How does a small protein grip a surface where greasy side chains lie among charged ones? It has to cover the hydrocarbon without stranding a charge away from water. That is the problem posed by this site on an ImmA/IrrE family metallo-endopeptidase from Phyllobacterium.

The target sequence: MNIALAREMMVYAADLLKYRCPNDPPEIRVEPDLKCLGQIRWSWLRPPVITLRHWRDGNLKDQGVLVHELAHHVQRENGVDMTDNVSYQYDKTEVEAITAQCRWLQSKGENPRDQLSEASIFKMTGDREFAKMEWLDSQPIGARFNTRRISGDFALR

The starting 65-residue minibinder: MFDLYKREEFKSDEDYREYLAMKLHLILLVYNEEEEREELVSYFKNVAGDDFEEVYDRAIEILNR

Predicted complex (target, then binder):
Amino acid sequence: MNIALAREMMVYAADLLKYRCPNDPPEIRVEPDLKCLGQIRWSWLRPPVITLRHWRDGNLKDQGVLVHELAHHVQRENGVDMTDNVSYQYDKTEVEAITAQCRWLQSKGENPRDQLSEASIFKMTGDREFAKMEWLDSQPIGARFNTRRISGDFALR
Amino acid sequence: MFDLYKREEFKSDEDYREYLAMKLHLILLVYNEEEEREELVSYFKNVAGDDFEEVYDRAIEILNR
């Protein structure tokens, strides 16, 4: 894992979202058995850890997932309540993280529309059926016949 | 049906307008030219009612264009 790149992403997310940038990114691990693409976990007893399912050098989708989780780290370090997962505050924190993800991808020359998951489109639009259809339309034809879905891009906090 | 939080979940009209503006700005960022954008924006117009112009102007401020 390139720590200098992770720091660059964290600075980018903090500046974009108008938060104070933390001194250091959390520990980042890669776990191929992770049930989502990325997550960050906090506990009273342990420092925060970001876990990614994949990290492929130069892969912009993987970078988008990482900057999404780094945005949550930035939010938490700025006093945002990350424990509420049923109110508009939760929705706001996800919209901020998706914004950082999309702006990062765009800054690297990618169309963020092509890199969003169904779950991210749902959070963005508030429309589950639209998100499903948009995601399916963005996939190669072979993938469209595979109806099995990953439970989500990011763990529920 | 859109799965947006309803006004009654918010402490104030200002908080609700900011919520709508935050979501709308992301749609404008991602769907900047398409008929899909018009459809999605139209939904926010219906939800915001008389407040839509203020919500839209705020979304543009957030988009920083």

All structures and effects here are computed, and real binding may differ. The binder's first helix lies across target Val95, Ile98, Thr99 and Met124. Each mutant is compared with the template, the best design so far, and substitutions always refer to the binder.

Glu9Asp + Ile27Val + Tyr31Phe leaves binding about the same: true or false? False; the mutant is predicted to bind better and becomes the template. Phe31, in the loop after the first helix, keeps target Arg113 and Met124 and trades Phe130 for Ile121. Shedding a hydroxyl may suit these largely greasy neighbours, though the credit cannot be divided. Asp9 still grazes target Tyr88, while Val27 gives up faint contacts.

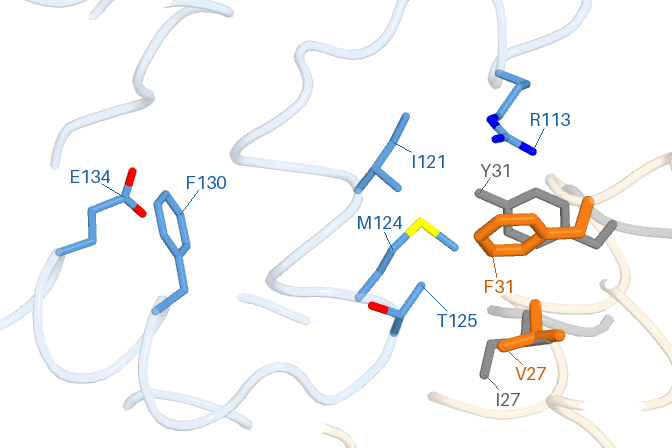
Tyr31Phe and Ile27Val near target Arg113, Ile121 and Met124, with old side chains gray, new ones orange and target residues blue. Here and below, any dashes link polar atoms that lie close in one sampled model; the description keeps to bonds found in a majority of the models.

If the template acquires Met1Gln + Met22Thr + Val30Lys, which way does binding move? Sharply downward, in the prediction, with no reliable placement of the binder. Val30 sits against target Cys102, Arg113, Leu116 and Met124, so lysine plausibly brings charge into a greasy spot beside another positive charge. Threonine also shortens the side chain covering target Val95.

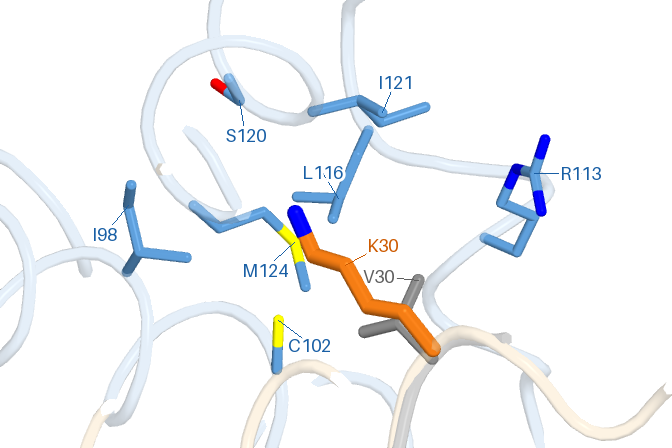
Val30Lys laid onto the template's pose, among target Cys102, Arg113, Leu116 and Met124.

How does Phe10Trp + Phe31His stack up against the template? Far behind in predicted binding, and without a trustworthy pose. Tryptophan may crowd target Tyr88, or histidine may be too polar for target Ile121 and Met124.

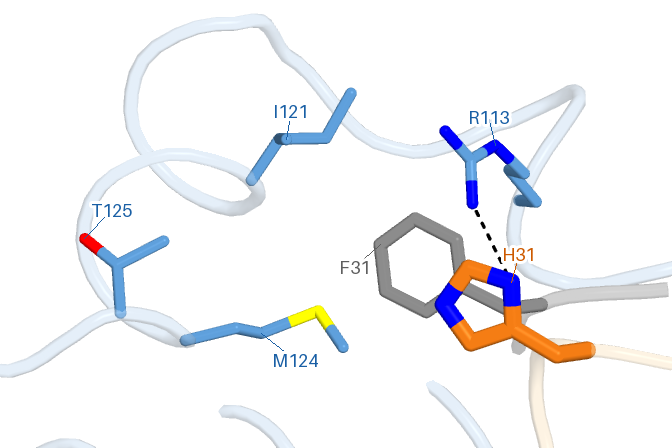
Phe31His beside target Arg113, Ile121 and Met124.

Is the binder worse after Phe2Tyr + Leu29Arg + Leu63Val? Yes, it is predicted to be much worse, and its position becomes uncertain. Leu29 rests on target Cys102 and Arg103, where another arginine could be repelled. The other substitutions alter contacts with target Thr125 and, faintly, Arg103.

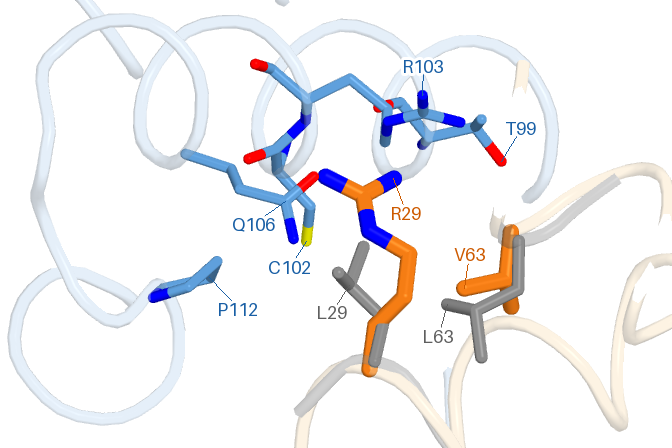
Leu29Arg and Leu63Val laid onto the template's pose, near target Cys102, Arg103 and Gln106.

What is the verdict on Leu4Glu + Lys23Arg? Beneficial, by prediction, and both carry forward. On the first helix, Arg23 keeps lysine's contact with target Val95 and its hydrogen bond to the Lys123 backbone, but loses the salt bridge to Asp91. Glu4 makes no lasting contact. Binder Tyr19, Leu26 and Val27 gain packing, so a better-seated helix may outweigh the lost bridge.

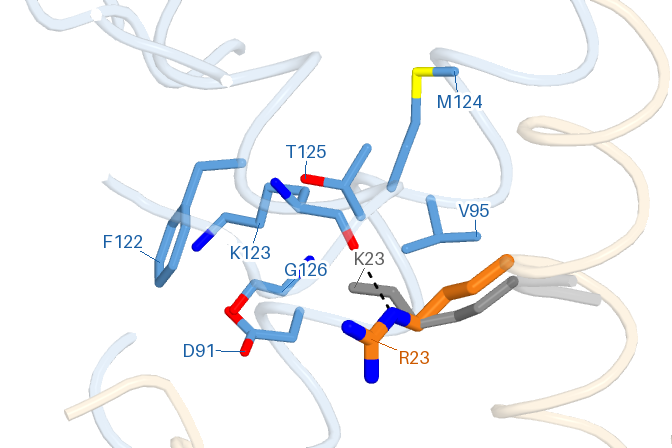
Lys23Arg near target Asp91, Val95 and Lys123.

Does Glu4Met + Leu29Phe + Tyr43Arg strengthen binding? No, modelled binding weakens. Phe29 touches the same target residues as leucine, Cys102, Arg103 and Gln106, while Met4 brushes the surface and Arg43 gains a salt bridge to target Asp127. These contacts do not explain the decline.

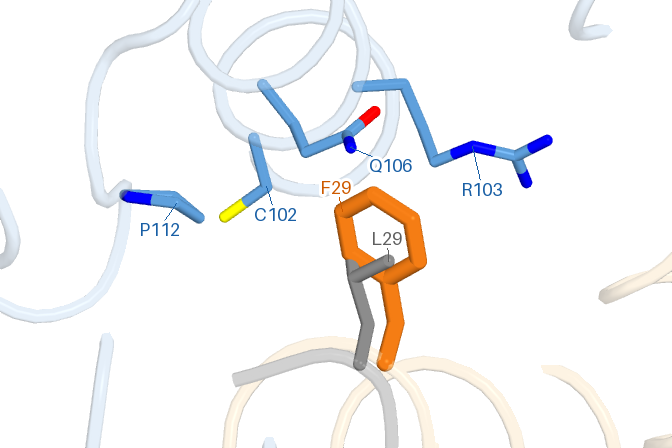
Leu29Phe against target Cys102, Arg103 and Gln106.

Arg23Lys + His25Phe + Leu40Lys binds about as well as the template: true or false? False; predicted binding is far worse, and the binder shifts. Lys23 lacks the hydrogen bond to the target backbone, and Lys40, on the second helix, abandons leucine's packing on target Thr125 and Phe130. Phe25 adds contact with target Arg103, apparently too little to compensate.

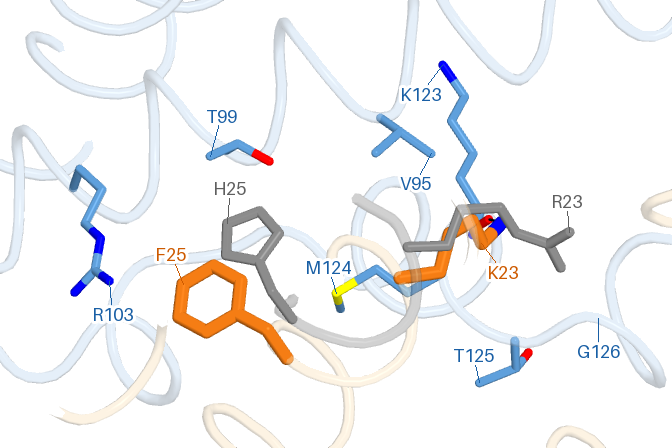
Arg23Lys and His25Phe near target Val95, Thr99, Arg103 and Lys123.

Suppose the template acquires Tyr5Pro: where does binding go? Upward, the model suggests, giving a new template. Tyrosine hydrogen-bonds to the backbone of target Val86 and Ser87 and touches Ser87, Tyr88 and Asp91; proline keeps only Asp91. Since proline restricts backbone motion, it may steady the opening loop, where binder Phe2 gains a backbone hydrogen bond to target Arg128.

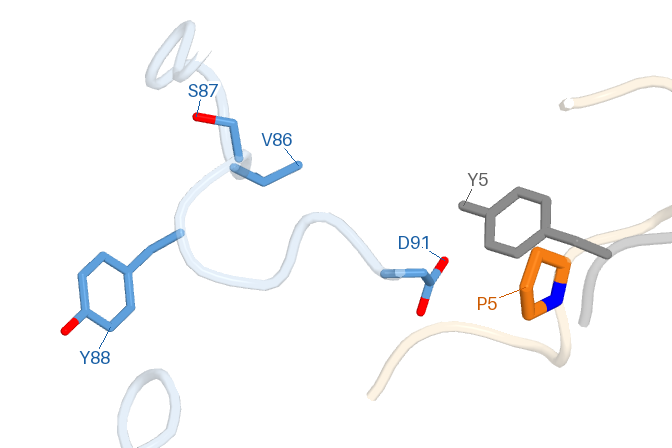
Tyr5Pro beside target Val86, Ser87, Tyr88 and Asp91.

How does Phe31Ile + Tyr43Met + Ile62Lys compare with the template? It falls behind in computed binding. Ile31 retains target Arg113 and Phe130 and adds Met124, Met43 moves from target Gly126 to Asp127, and Lys62 preserves a backbone hydrogen bond to target Arg103. Binder Met22 and Leu63 lose contacts, but no clear cause emerges.

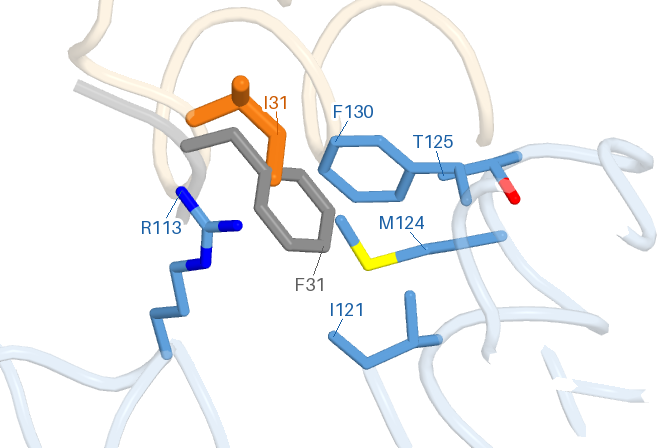
Phe31Ile among target Arg113, Met124 and Phe130.

Does Leu26Asn + Leu29Phe + Phe44Val make a worse binder? Yes, far worse by prediction, with no dependable pose. Leu26 fills the middle of the site, against target Ile98, Thr99, Cys102 and Met124. Burying a polar amide there is probably costly, although Phe29 adds bulk and Val44 replaces a ring that skims the target.

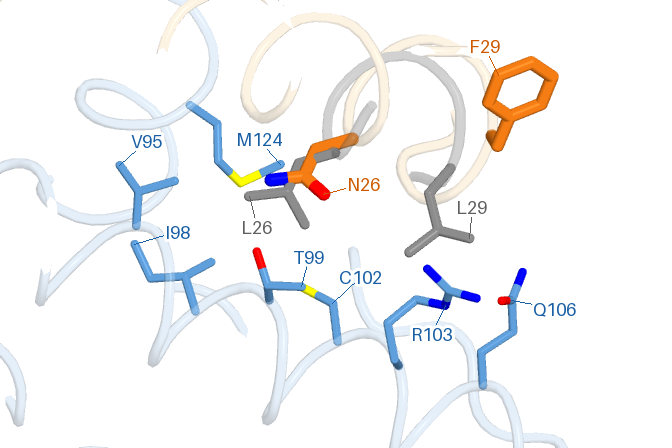
Leu26Asn and Leu29Phe laid onto the template's pose, near target Ile98, Thr99, Cys102 and Met124.

And the verdict on Glu4Lys + Pro5Lys + Glu36Ile? Strongly detrimental to predicted binding. Lys4 puts positive charge near target Arg128, and Ile36 exchanges a salt bridge with target Arg113 for contact with Phe130, though binder Glu33 takes over the bridge. Lys5 adds a hydrogen bond to the target Ser87 backbone but may loosen the loop.

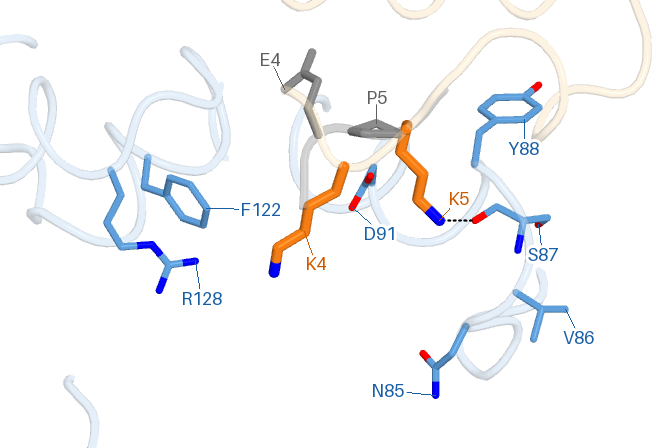
Pro5Lys and Glu4Lys near target Ser87, Tyr88, Asp91 and Arg128.

Does Lys11Glu + Glu39Lys + Leu40Tyr bring stronger binding? Yes, stronger binding is predicted, and all three enter the template. On the second helix, Lys39 turns a like-charge encounter with target Asp127 into a salt bridge. Tyr40 keeps target Thr125, leaves Phe130 and hydrogen-bonds to that same aspartate. Position 11 stays off the target, so the pairing with Asp127 is the likeliest explanation.

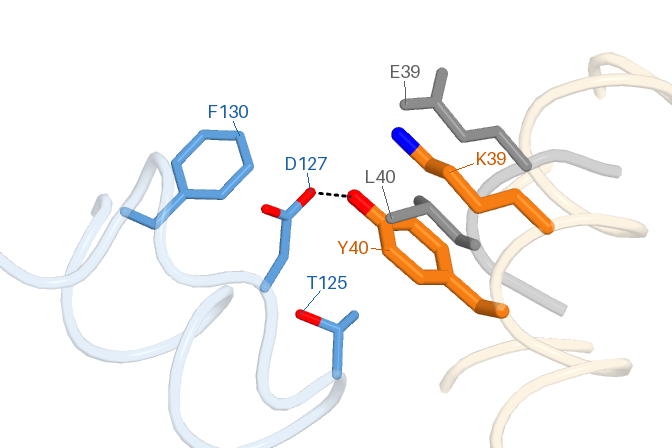
Leu40Tyr and Glu39Lys near target Thr125, Asp127 and Phe130.

His25Arg makes little difference to binding: true or false? False; this substitution alone makes predicted binding far worse. Histidine lies against target Thr99, whereas arginine hydrogen-bonds to it. Binder Met22 loses Thr99, and binder Arg23 loses its bond to the target Lys123 backbone, suggesting that the long, charged side chain unsettles the helix.

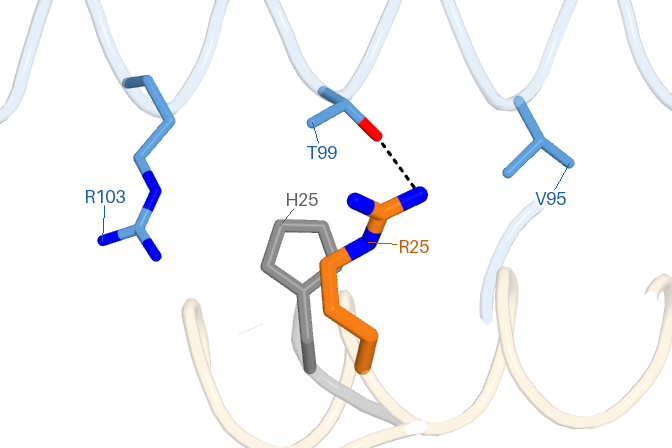
His25Arg near target Val95, Thr99 and Arg103.

With Met1Ser + Arg23Tyr + Leu26Asn, which way would binding move? Steeply downward, the model says. Ser1 gives up target Arg128, and Tyr23 keeps the hydrogen bond to the target Met124 backbone but not Lys123. Asn26 bonds to target Thr99 and the Val95 backbone while losing Cys102. Such bonds may not repay the cost of stripping water from an amide.

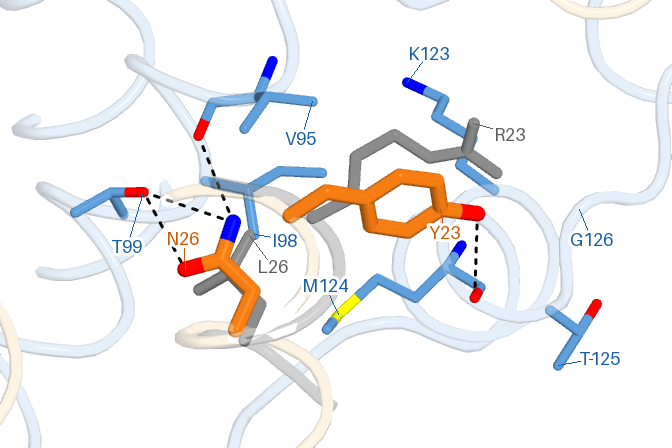
Arg23Tyr and Leu26Asn near target Val95, Thr99, Lys123 and Met124.

Where does Phe2His + Glu36Met + Lys39Glu stand against the template? Behind it in predicted binding. Met36 forfeits the salt bridge to target Arg113, and Glu39 again sets a negative charge beside target Asp127, both plausible costs. His2 trades packing on target Leu136 for a hydrogen bond to Asp91.

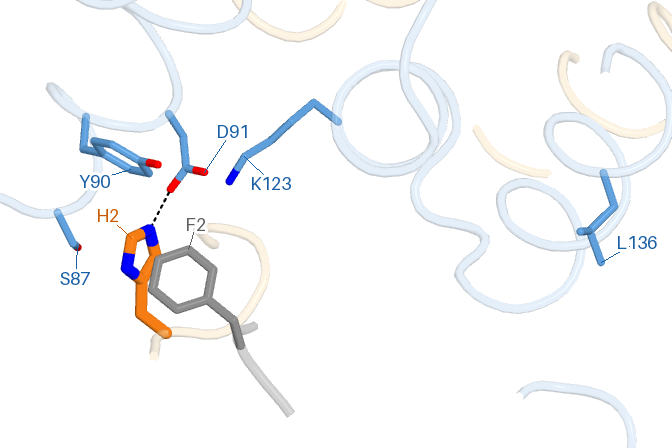
Phe2His near target Asp91 and Leu136.

Is the binder worse after Arg23Tyr + Phe31Leu? Yes, modelled binding is much weaker. Tyr23 again misses the target Lys123 backbone, while Leu31 loses target Thr125 and only grazes Arg113. Either change could loosen the first helix's hold.

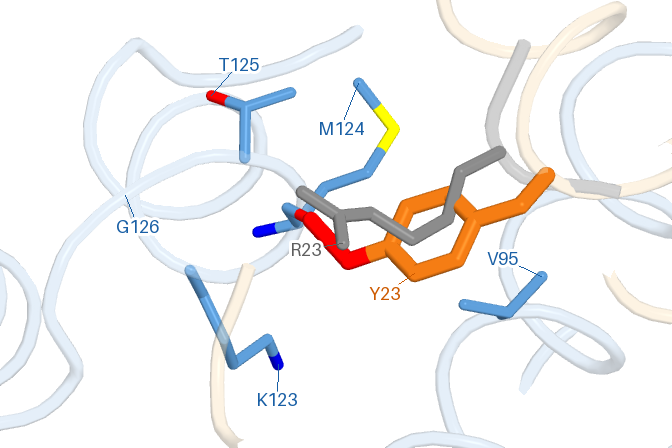
Arg23Tyr beside target Val95, Lys123 and Met124.

The best design therefore carries Leu4Glu + Tyr5Pro + Glu9Asp + Lys11Glu + Lys23Arg + Ile27Val + Tyr31Phe + Glu39Lys + Leu40Tyr. It is predicted to bind far better than the start, with a confidently modelled interface.

Its sequence: MFDEPKREDFESDEDYREYLAMRLHLVLLVFNEEEEREKYVSYFKNVAGDDFEEVYDRAIEILNR

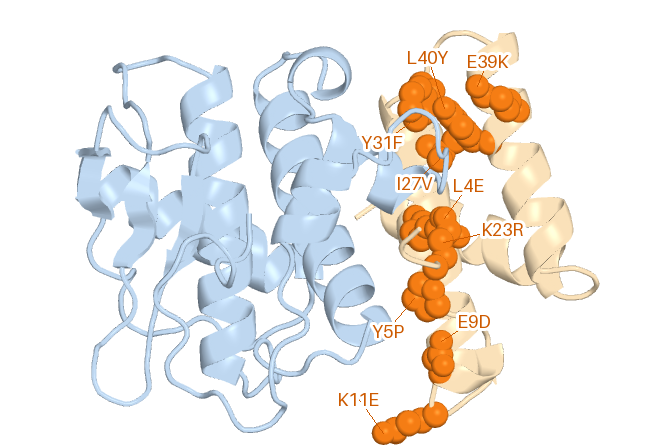
The whole final complex, with the target pale blue, the binder pale orange and side chains that differ from the start as orange spheres.

For this target, the predictions favor a hydrophobic centre, with binder Leu26, Leu29 and Val30 covering the surface around target Ile98, Cys102, Leu116 and Met124, and Phe31 beside Arg113. Around that centre they favor arginine at 23 to reach the target backbone, an acid at 36 for target Arg113, and lysine at 39 with tyrosine at 40 for target Asp127.

The firmest evidence, from single substitutions, supports proline over tyrosine at 5 and histidine over arginine at 25; the other preferences are inferred from combinations. The predictions argue against polar or charged side chains in the centre, like charges facing target Asp127 or Arg128, and giving up good packing just to add a hydrogen bond.